How can one binder satisfy a surface where greasy, aromatic helices lie beside strands carrying both acidic and basic side chains? Burying the nonpolar part is favorable, but charges and backbone groups covered along the way need partners to replace water. This is the problem that a DUF4864 domain-containing protein from Rhodobacterales poses for a nanobody. All structures and binding effects described here are computed predictions, not measurements.

Target: MTRFLSFLVVIFLLALPARADDAARQVISDQLDAFQQDDFDTAFTHASPMIQGIFGSSERFGQMVRNGYPMVWRPAEVEFLGERDEGDALMQDVLIRGADGVYHELEYEMIQGPGGWKINGVRVKRTGEGLA

Starting nanobody: QVQLQESGGGLVQAGGSLRLSCAASGRTSSIPYAGWFRQAPGKEREFVAAVNLNGDSTYYADSVKGRFTISRDNAKNTVFLQMNSLKPEDTAVYYCAGEEGPNWWLSPRGFDYWGKGTQVTVSS

Computed backbone of the complex, before any changes:
């Protein structure tokens, strides 16, 4: 008998003491705030040079987010979960409740360059998994 | 287990063309996003191109737009990179990559499977 882990989503249990990763979490929050205001120019500045090159413009980047990831475009609730230091990147897990009330767990790849922390990738891990 | 195997690399004169292939084998029958990355000596691995499962969304690095075309044949579990108008700066090891889950940023860490690479050398 296999259970998906009975979880309580997770938010509170991984609230870690703040350190250098506070700056990385602030970058994620700033980008989500910019999406809330449809300020795709500002949101795009938080993306890494590689991501900026892939999408080419804030307009194309914004279209991808609005069309494919409405929970990132209009987050209703955002909670930072655990993170992992991978040496060349900080992987930050984030729980986002979309405007439709559905919870998503996302993994942000954060890199640090001369201009500070940048978002180098975001993947959706699961929707609703881990609920008890 | 999914394995990716690149082929089609080699030496070509500037202005010439090559076609890279990436065959997928193993457990999964489909890869939602597949892509190509390249790495020149002394440089970081960089994005070249990506394509979604249906082939209707393609992405290209600025340095290759208009010269390279990515495509896929899902019946053969194969992804292709047609490289035209090759330049000496295209010289690199080219890596095929594939992802198992949703990845909307196309970062290297979003790709779960990587080939061993194939050398492309463009002579002047």
């Amino acid at each position: 008998m296999t259970r998906f882990l009975s979880f309580l989503v997770v938010i509170f249990l991984l609230a870690l003491p703040a350190r250098a990763d506070d700056a990385a979490r602030q970058v994620i929050s700033d980008q989500l705030d910019a999406f809330q205001q449809d300020d795709f120019d500002t949101a795009f500045t938080h993306a890494s040079p590689m991501i900026q090159g892939i999408f080419g413009s804030s307009e194309r980047f914004g279209q991808m987010v609005r069309n494919g990831y409405p929970m990132v475009w209009r987050p209703a609730e955002v909670e930072f979960l655990g993170e992992r230091d991978e040496g060349d990147a900080l992987m930050q897990d984030v729980l986002i409740r979309g405007a439709d009330g559905v919870y998503h767990e996302l993994e942000y790849e954060m890199i640090q360059g001369p201009g500070g922390w940048k978002i180098n990738g975001v993947r959706v891990k699961r929707t609703g998994e881990g609920l008890a | 287990q999914v394995q990716l195997q690149e082929s089609g690399g080699g030496l070509v004169q500037a202005g010439g063309s090559l076609r890279l292939s990436c065959a997928a084998s193993g457990r999964t029958s489909s890869i939602p996003y597949a892509g190509w990355f390249r790495q020149a000596p002394g440089k970081e691995r960089e994005f070249v191109a990506a394509v979604n499962l249906n082939g209707d969304s393609t992405y290209y690095a600025d340095s290759v737009k208009g010269r390279f075309t990515i495509s896929r044949d899902n019946a053969k579990n194969t992804v292709f990179l047609q490289m035209n108008s090759l330049k000496p700066e295209d010289t690199a090891v080219y890596y095929c990559a594939g992802e198992e889950g949703p990845n909307w940023w196309l970062s290297p860490r979003g790709f779960d499977y990587w080939g061993k690479g194939t050398q492309v050398t463009v002579s002047s």

Numbering runs sequentially along each chain rather than by an antibody scheme. Every substitution is in the binder, and each mutant is made from the running best and compared with it.

Q: The model cannot place the starting nanobody reliably, so its CDR2 residue T58 has no known partner. What does T58S do?

A: Predicted binding is essentially unchanged, and the starting design stays. The placement remains uncertain, and removing a methyl group presumably offers the target nothing new.

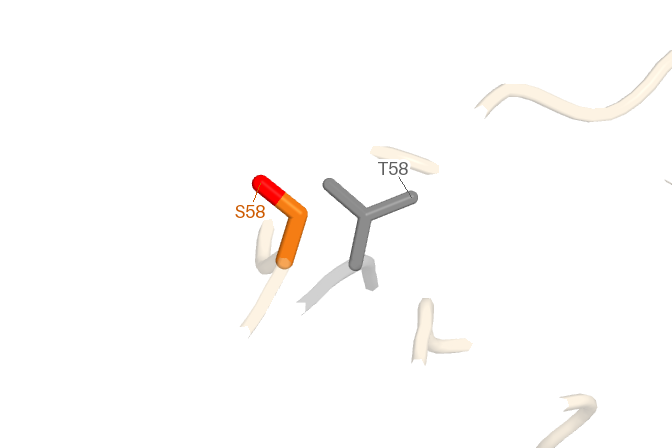
T58S in close-up, with no target residue near enough to draw; close-ups show the old side chain in gray, the new one in orange and target residues in blue. These views use one predicted model apiece and draw its polar contacts as dashes; the text follows the consensus of the predictions, so the two can differ.

Q: Binder P102, in CDR3, likewise has no assignable contacts. What follows from P102K?

A: The modelled interface improves greatly, and this mutant becomes the running best. The nanobody now has a defined position, with K102 against target R123. Two positive side chains are unlikely to attract, so the gain may come from removing proline, which restricts the backbone and lacks an amide hydrogen.

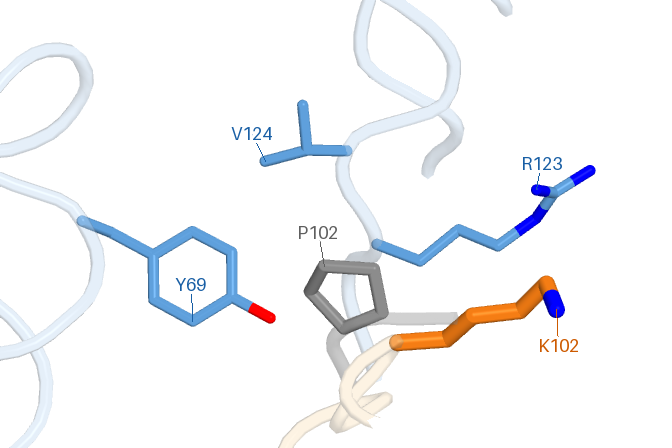
P102K with target Y69, R123 and V124.

Q: CDR3 residue R109 forms salt bridges with target E86 and E109. How does R109H fare?

A: It is predicted to be very damaging and is dropped. The model no longer settles on a placement. Histidine is shorter and mostly neutral, so it probably cannot serve this acidic patch as arginine does.

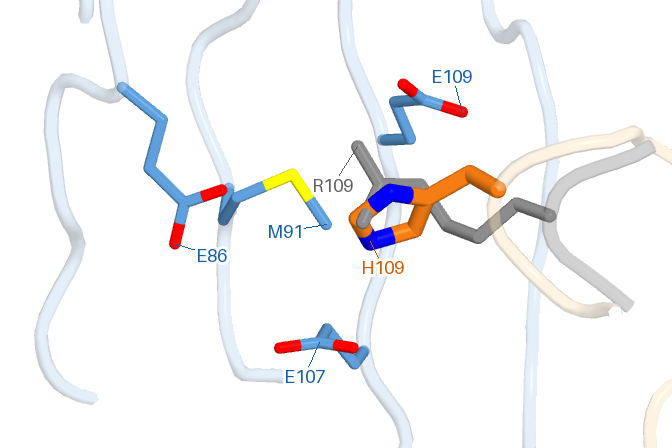
R109H with target E86, M91, E107 and E109.

Q: In CDR3, G101 has no steady partner, while W105 nestles among target I51, F55, F61, M64, Y69, I119, G121 and V122. What about G101Y/W105A?

A: The pair is far less likely to bind, by the model, and is discarded. No reliable complex emerges. Stripping a large ring from a hydrophobic pocket is a plausible cause, though tyrosine could also crowd the loop.

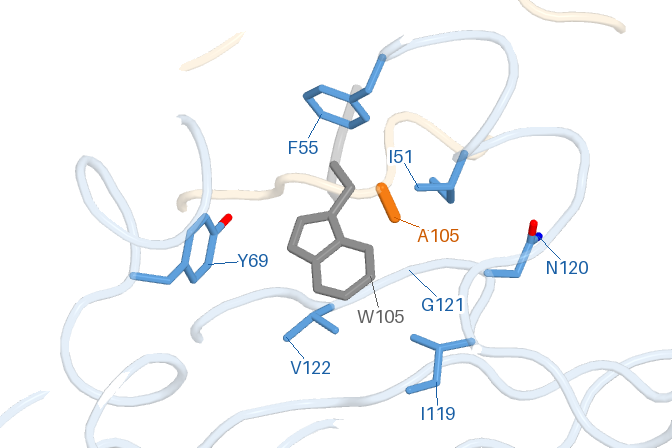
W105A with target I51, F55, Y69, I119, N120, G121 and V122.

Q: Binder N103, also in CDR3, rests against target Y69 and hydrogen-bonds to it. What is the effect of N103S?

A: This mutant is predicted to bind much worse and is not kept. Serine holds Y69 through a backbone hydrogen bond only, and binder L106 leaves target F55. Binder S107 and R109 gain polar links to target E109 and D88 respectively, but these apparently do not repay the lost packing.

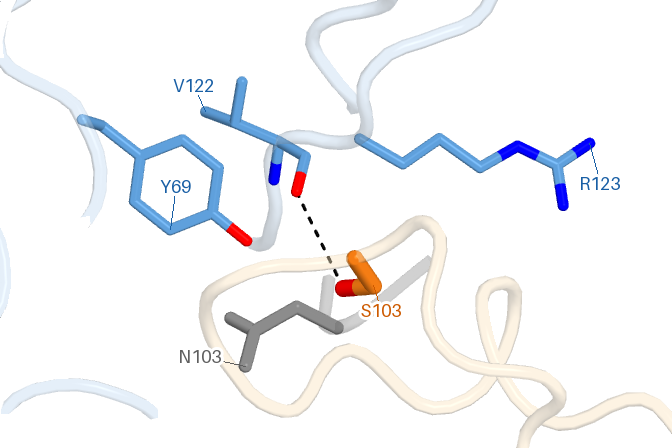
N103S with target Y69, V122 and R123.

Q: CDR3 residue L106 lies against target I54 and F55, and binder R109 still pairs with the glutamates. What happens with L106F/R109H?

A: The modelled interface deteriorates, so the running best stands. The binder shifts, F106 keeps leucine's partners, and H109 only grazes the charged patch. Binder N103 loses target Y69, and binder E44 comes near the like-charged target D88. The lost salt bridges are the likely cost. Since R109H alone did more harm, phenylalanine may be compensating.

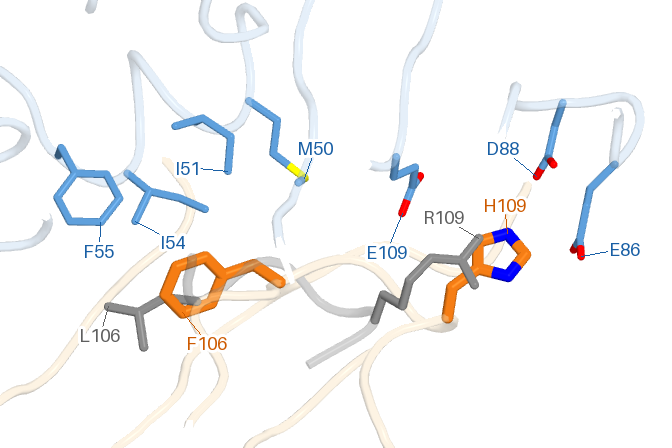
L106F/R109H with target M50, I51, I54, F55, E86, D88 and E109.

Q: CDR2 residue Y59 touches target F55 and R60, and binder L106 touches target I54 and F55. How does Y59F/L106M compare?

A: It is predicted to be very harmful and is set aside. In a shifted complex, F59 adds target I54, but M106 loses F55, and binder N103 and W104 part from target Y69 and M91 respectively. Flexible methionine may anchor the loop poorly, although the missing tyrosine hydroxyl could also matter.

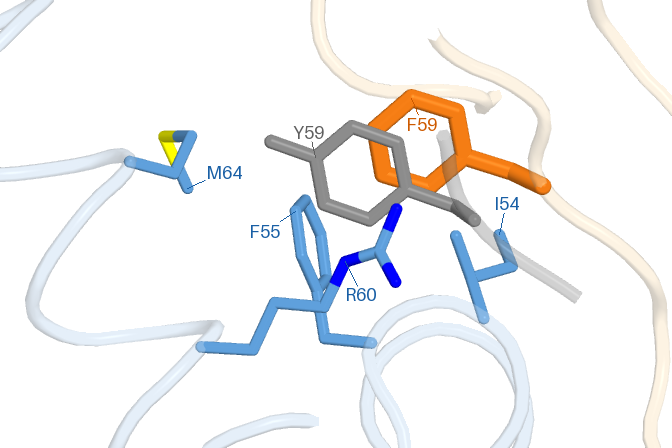
Y59F with target I54, F55, R60 and M64.

Q: With binder N103 on target Y69 and binder L106 on target I54 and F55, what does N103S/L106F give?

A: The combination is predicted to bind better and becomes the running best. The binder repositions, and F106 spreads across target M50, I51, I54 and F55. S103 keeps a backbone hydrogen bond to target Y69 and touches R123, while framework D62 and K65 reach target G53. Because N103S alone was unfavorable, the broad aromatic ring probably drives the gain, though serine may suit the new arrangement.

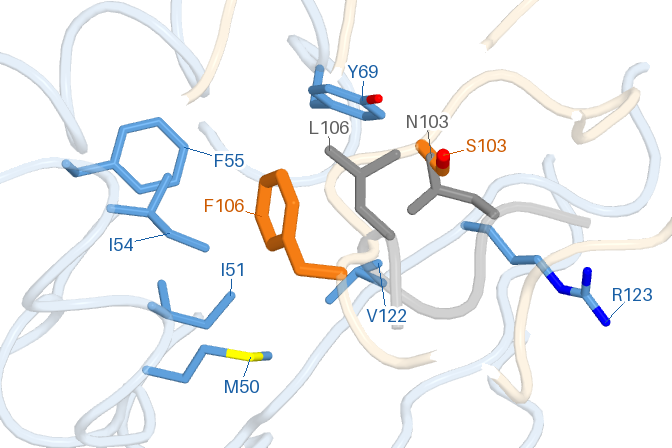
L106F/N103S, with the old binder laid onto the new pose, beside target M50, I51, I54, F55, Y69, V122 and R123.

Q: Binder Y59 now lies on target I54 and F55, and CDR3 residue G110 makes a backbone hydrogen bond to target R123. What does Y59W/G110L do?

A: The modelled interface deteriorates sharply, and neither substitution is retained. L110 keeps the bond and adds contact with target G121, V122 and R123. W59, however, moves to target M64, and binder K65 loses target G53 and I54. The extra bulk may pry the binder from that helix, but either substitution could be responsible.

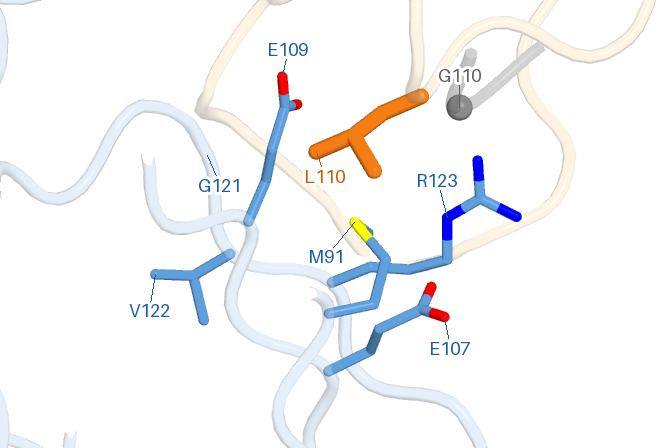
G110L with target M91, E107, E109, G121, V122 and R123.

Q: Binder S57, in CDR2, makes no lasting contact with the target. What comes of S57T?

A: It is predicted to be harmless but no help, and the running best is unchanged. Threonine finds no partner either, which probably explains the indifference. Binder S103 slips off target R123 at no evident cost.

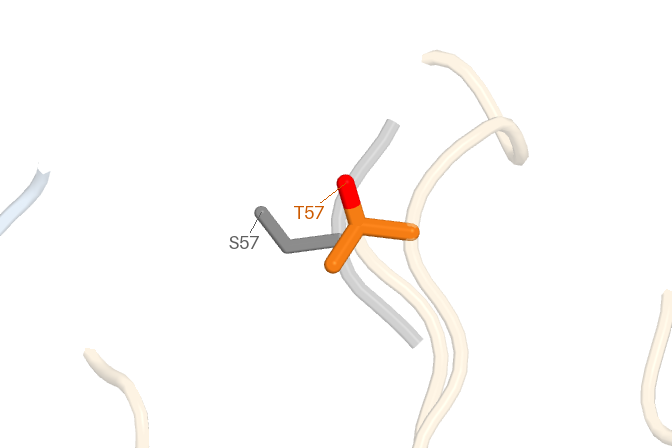
S57T, with no target residue near enough to draw.

Q: Binder G101 only brushes target V124, and D112, later in CDR3, has no steady partner. What is the result of G101A/D112S?

A: The pair is predicted to be highly advantageous and is carried forward. A101 and binder E99 now lie against target R123, binder W104 reaches target V72, and binder W105 hydrogen-bonds to target E109. S112 still makes no steady contact. Alanine may firm up the loop while adding a little surface, and removing the aspartate's charge may help indirectly. Their shares cannot be separated.

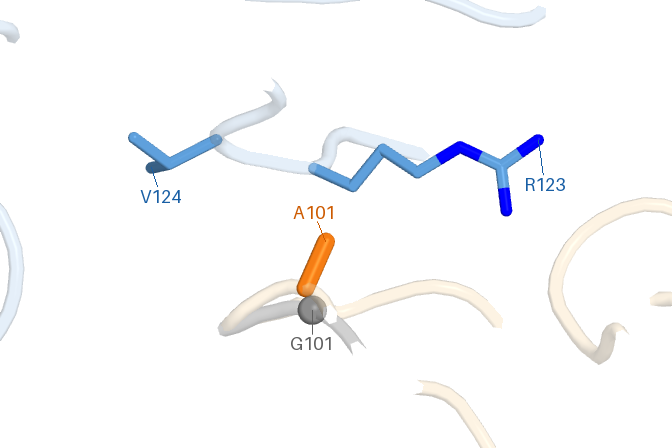
G101A with target R123 and V124.

Q: Binder S103 has a backbone hydrogen bond to target Y69 and touches R123, while binder S107 hydrogen-bonds to target E109. How does S103Y/S107D fare?

A: The model rates it far less likely to bind, and it is dropped. The complex loses any dependable arrangement. Aspartate would put a negative charge beside a glutamate, and tyrosine may be too large for its slot; either could suffice.

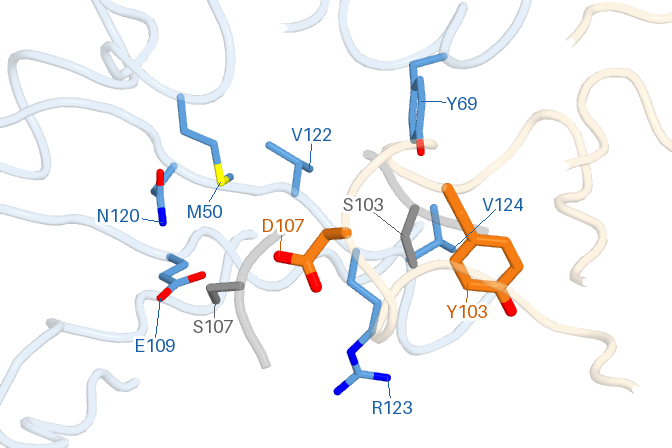
S103Y/S107D with target M50, Y69, E109, N120, V122, R123 and V124.

Q: Binder F106 covers target M50, I51, I54 and F55. What does F106L do in this setting?

A: It is predicted to bind much worse, so phenylalanine stays. Leucine reaches only I54. Binder W105 also loses target V122, and binder G110 loses its bond to target R123, despite new contacts nearby. This lone substitution shows that the ring matters here, probably because it spans a patch too wide for leucine.

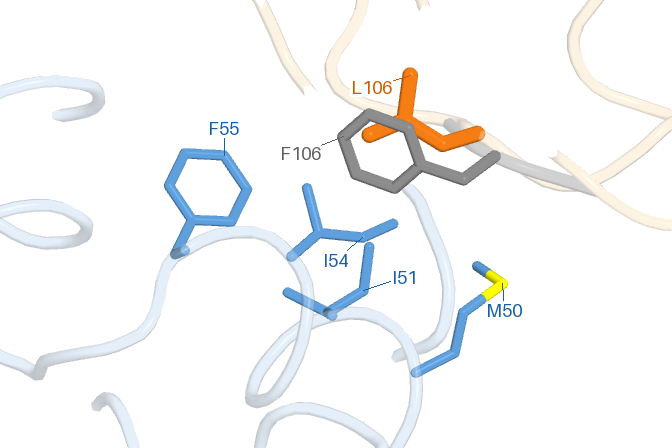
F106L with target M50, I51, I54 and F55.

Q: Binder Y59 contacts target I54 and F55. Binder K102 lies along target G68 and Y69, hydrogen-bonds to the G68 backbone, and pairs its own backbone with that of V124. What about Y59V/K102I?

A: This is predicted to be very damaging and is not adopted. V59 retains only I54. I102 makes a backbone hydrogen bond to Y69 but loses G68 and V124, and the links from binder E99 and G110 to target R123 disappear. Branched isoleucine may distort the loop, while valine covers less of the helix.

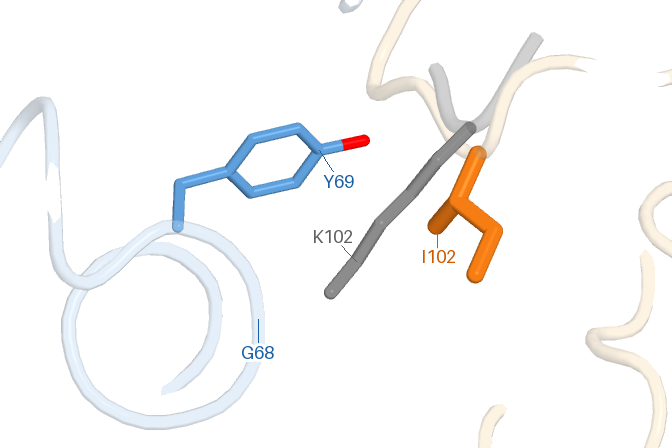
K102I with target G68 and Y69.

Q: Binder T58 and G110 make backbone hydrogen bonds to target R60 and R123 respectively. What follows from T58Y/G110D?

A: The modelled interface deteriorates severely, leaving the running best in place. The nanobody can no longer be positioned with any certainty. Aspartate might seem a match for R123, but the target's acidic residues are also near, and larger side chains could disturb either backbone bond. The cause remains unresolved.

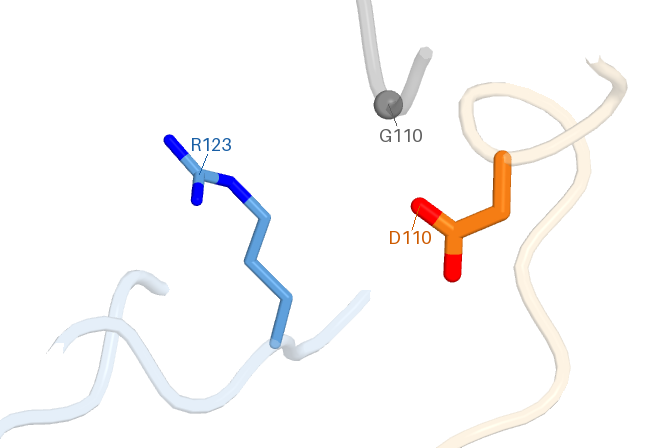
G110D with target R123.

Q: Binder W105 now lies across target M91, E107, E109, G121, V122 and R123, hydrogen-bonding to E109, while binder F106 covers the helical patch. What is the effect of W105G/F106V?

A: The pair is predicted to be very harmful and is discarded. G105 makes only glancing contact with the strand, and V106 keeps target M50, I51 and I54 but loses F55. Binder W104 also leaves target V72. Removing both rings probably leaves too little buried surface.

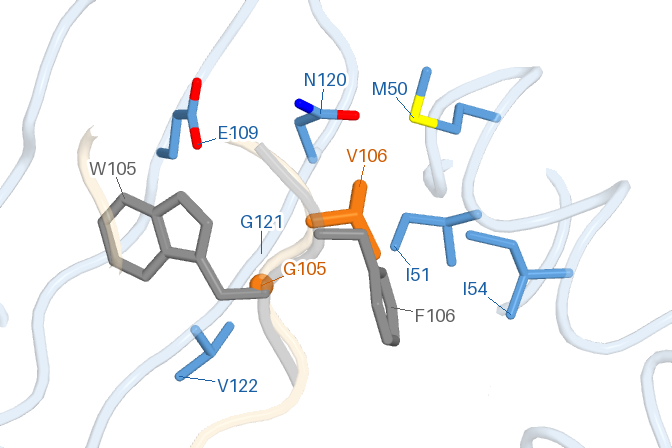
W105G/F106V with target M50, I51, I54, E109, N120, G121 and V122.

Q: Binder Y59 still sits on target I54 and F55, and binder K102 still links target G68, Y69 and V124. How does Y59W/K102I compare?

A: It is far less likely to bind, by the model, and is not kept. W59 preserves tyrosine's partners, but I102 again loses G68 and V124. Binder E99 and A101 come away from target R123, and binder F106 from target M50. The recurring losses point toward isoleucine, although it is never tested alone.

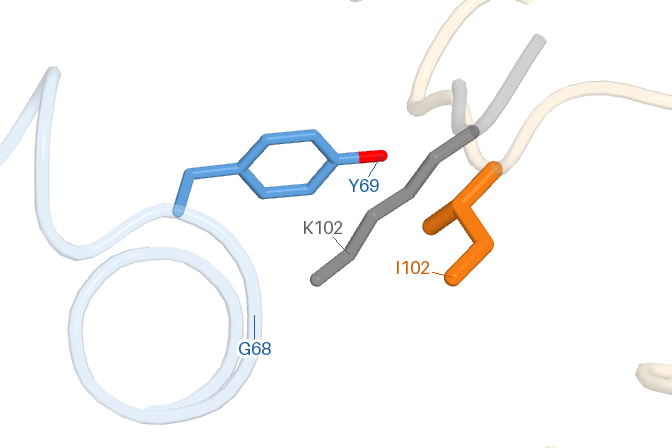
K102I, here from Y59W/K102I, with target G68 and Y69.

The overall best design is G101A/P102K/N103S/L106F/D112S. It is predicted to bind far better than the start, and its interface is modelled with confidence.

Final nanobody: QVQLQESGGGLVQAGGSLRLSCAASGRTSSIPYAGWFRQAPGKEREFVAAVNLNGDSTYYADSVKGRFTISRDNAKNTVFLQMNSLKPEDTAVYYCAGEEAKSWWFSPRGFSYWGKGTQVTVSS

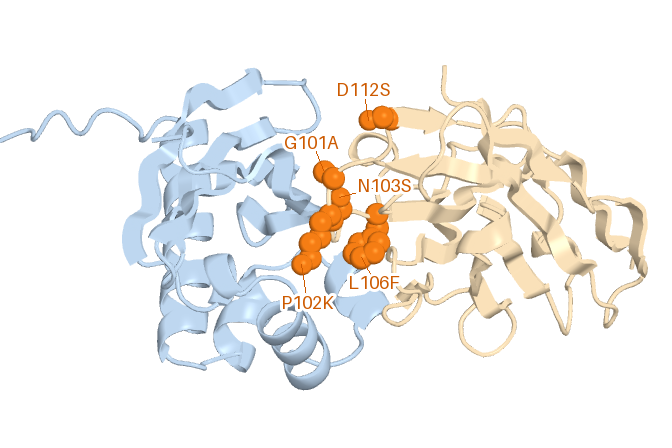
The whole final complex, with the target in pale blue, the binder in pale orange and side chains that differ from the start as orange spheres.

The predictions favor a CDR3 that lays aromatic rings on the target's nonpolar surfaces. Binder W104 sits among target F61, M64, Y69, V72 and V122, and binder W105 lies across the strands. Position 106, with the most direct evidence, favors phenylalanine over leucine against target M50, I51, I54 and F55. Binder Y59 and framework F47, D62 and K65 support the contact around target G53 and I54.

The favored design also satisfies the polar groups. Binder R109 pairs with target D88 and E109, binder S107 donates a hydrogen bond to that same glutamate, and binder E99 pairs with target R123. Lysine at binder position 102 reaches the target G68 backbone, while main-chain bonds from binder K102, W104 and G110 fasten the loop to target V124, V122 and R123 respectively. Small residues at binder positions 101, 103 and 110 accompany this fit.

The predictions argue against proline at binder position 102, histidine at 109 and leucine at 106. With less certainty, because these changes come only in pairs, they also disfavor shrinking W105, replacing Y59, isoleucine at 102, acid at 107 or 110, and bulk at 58, 101, 103 or 110.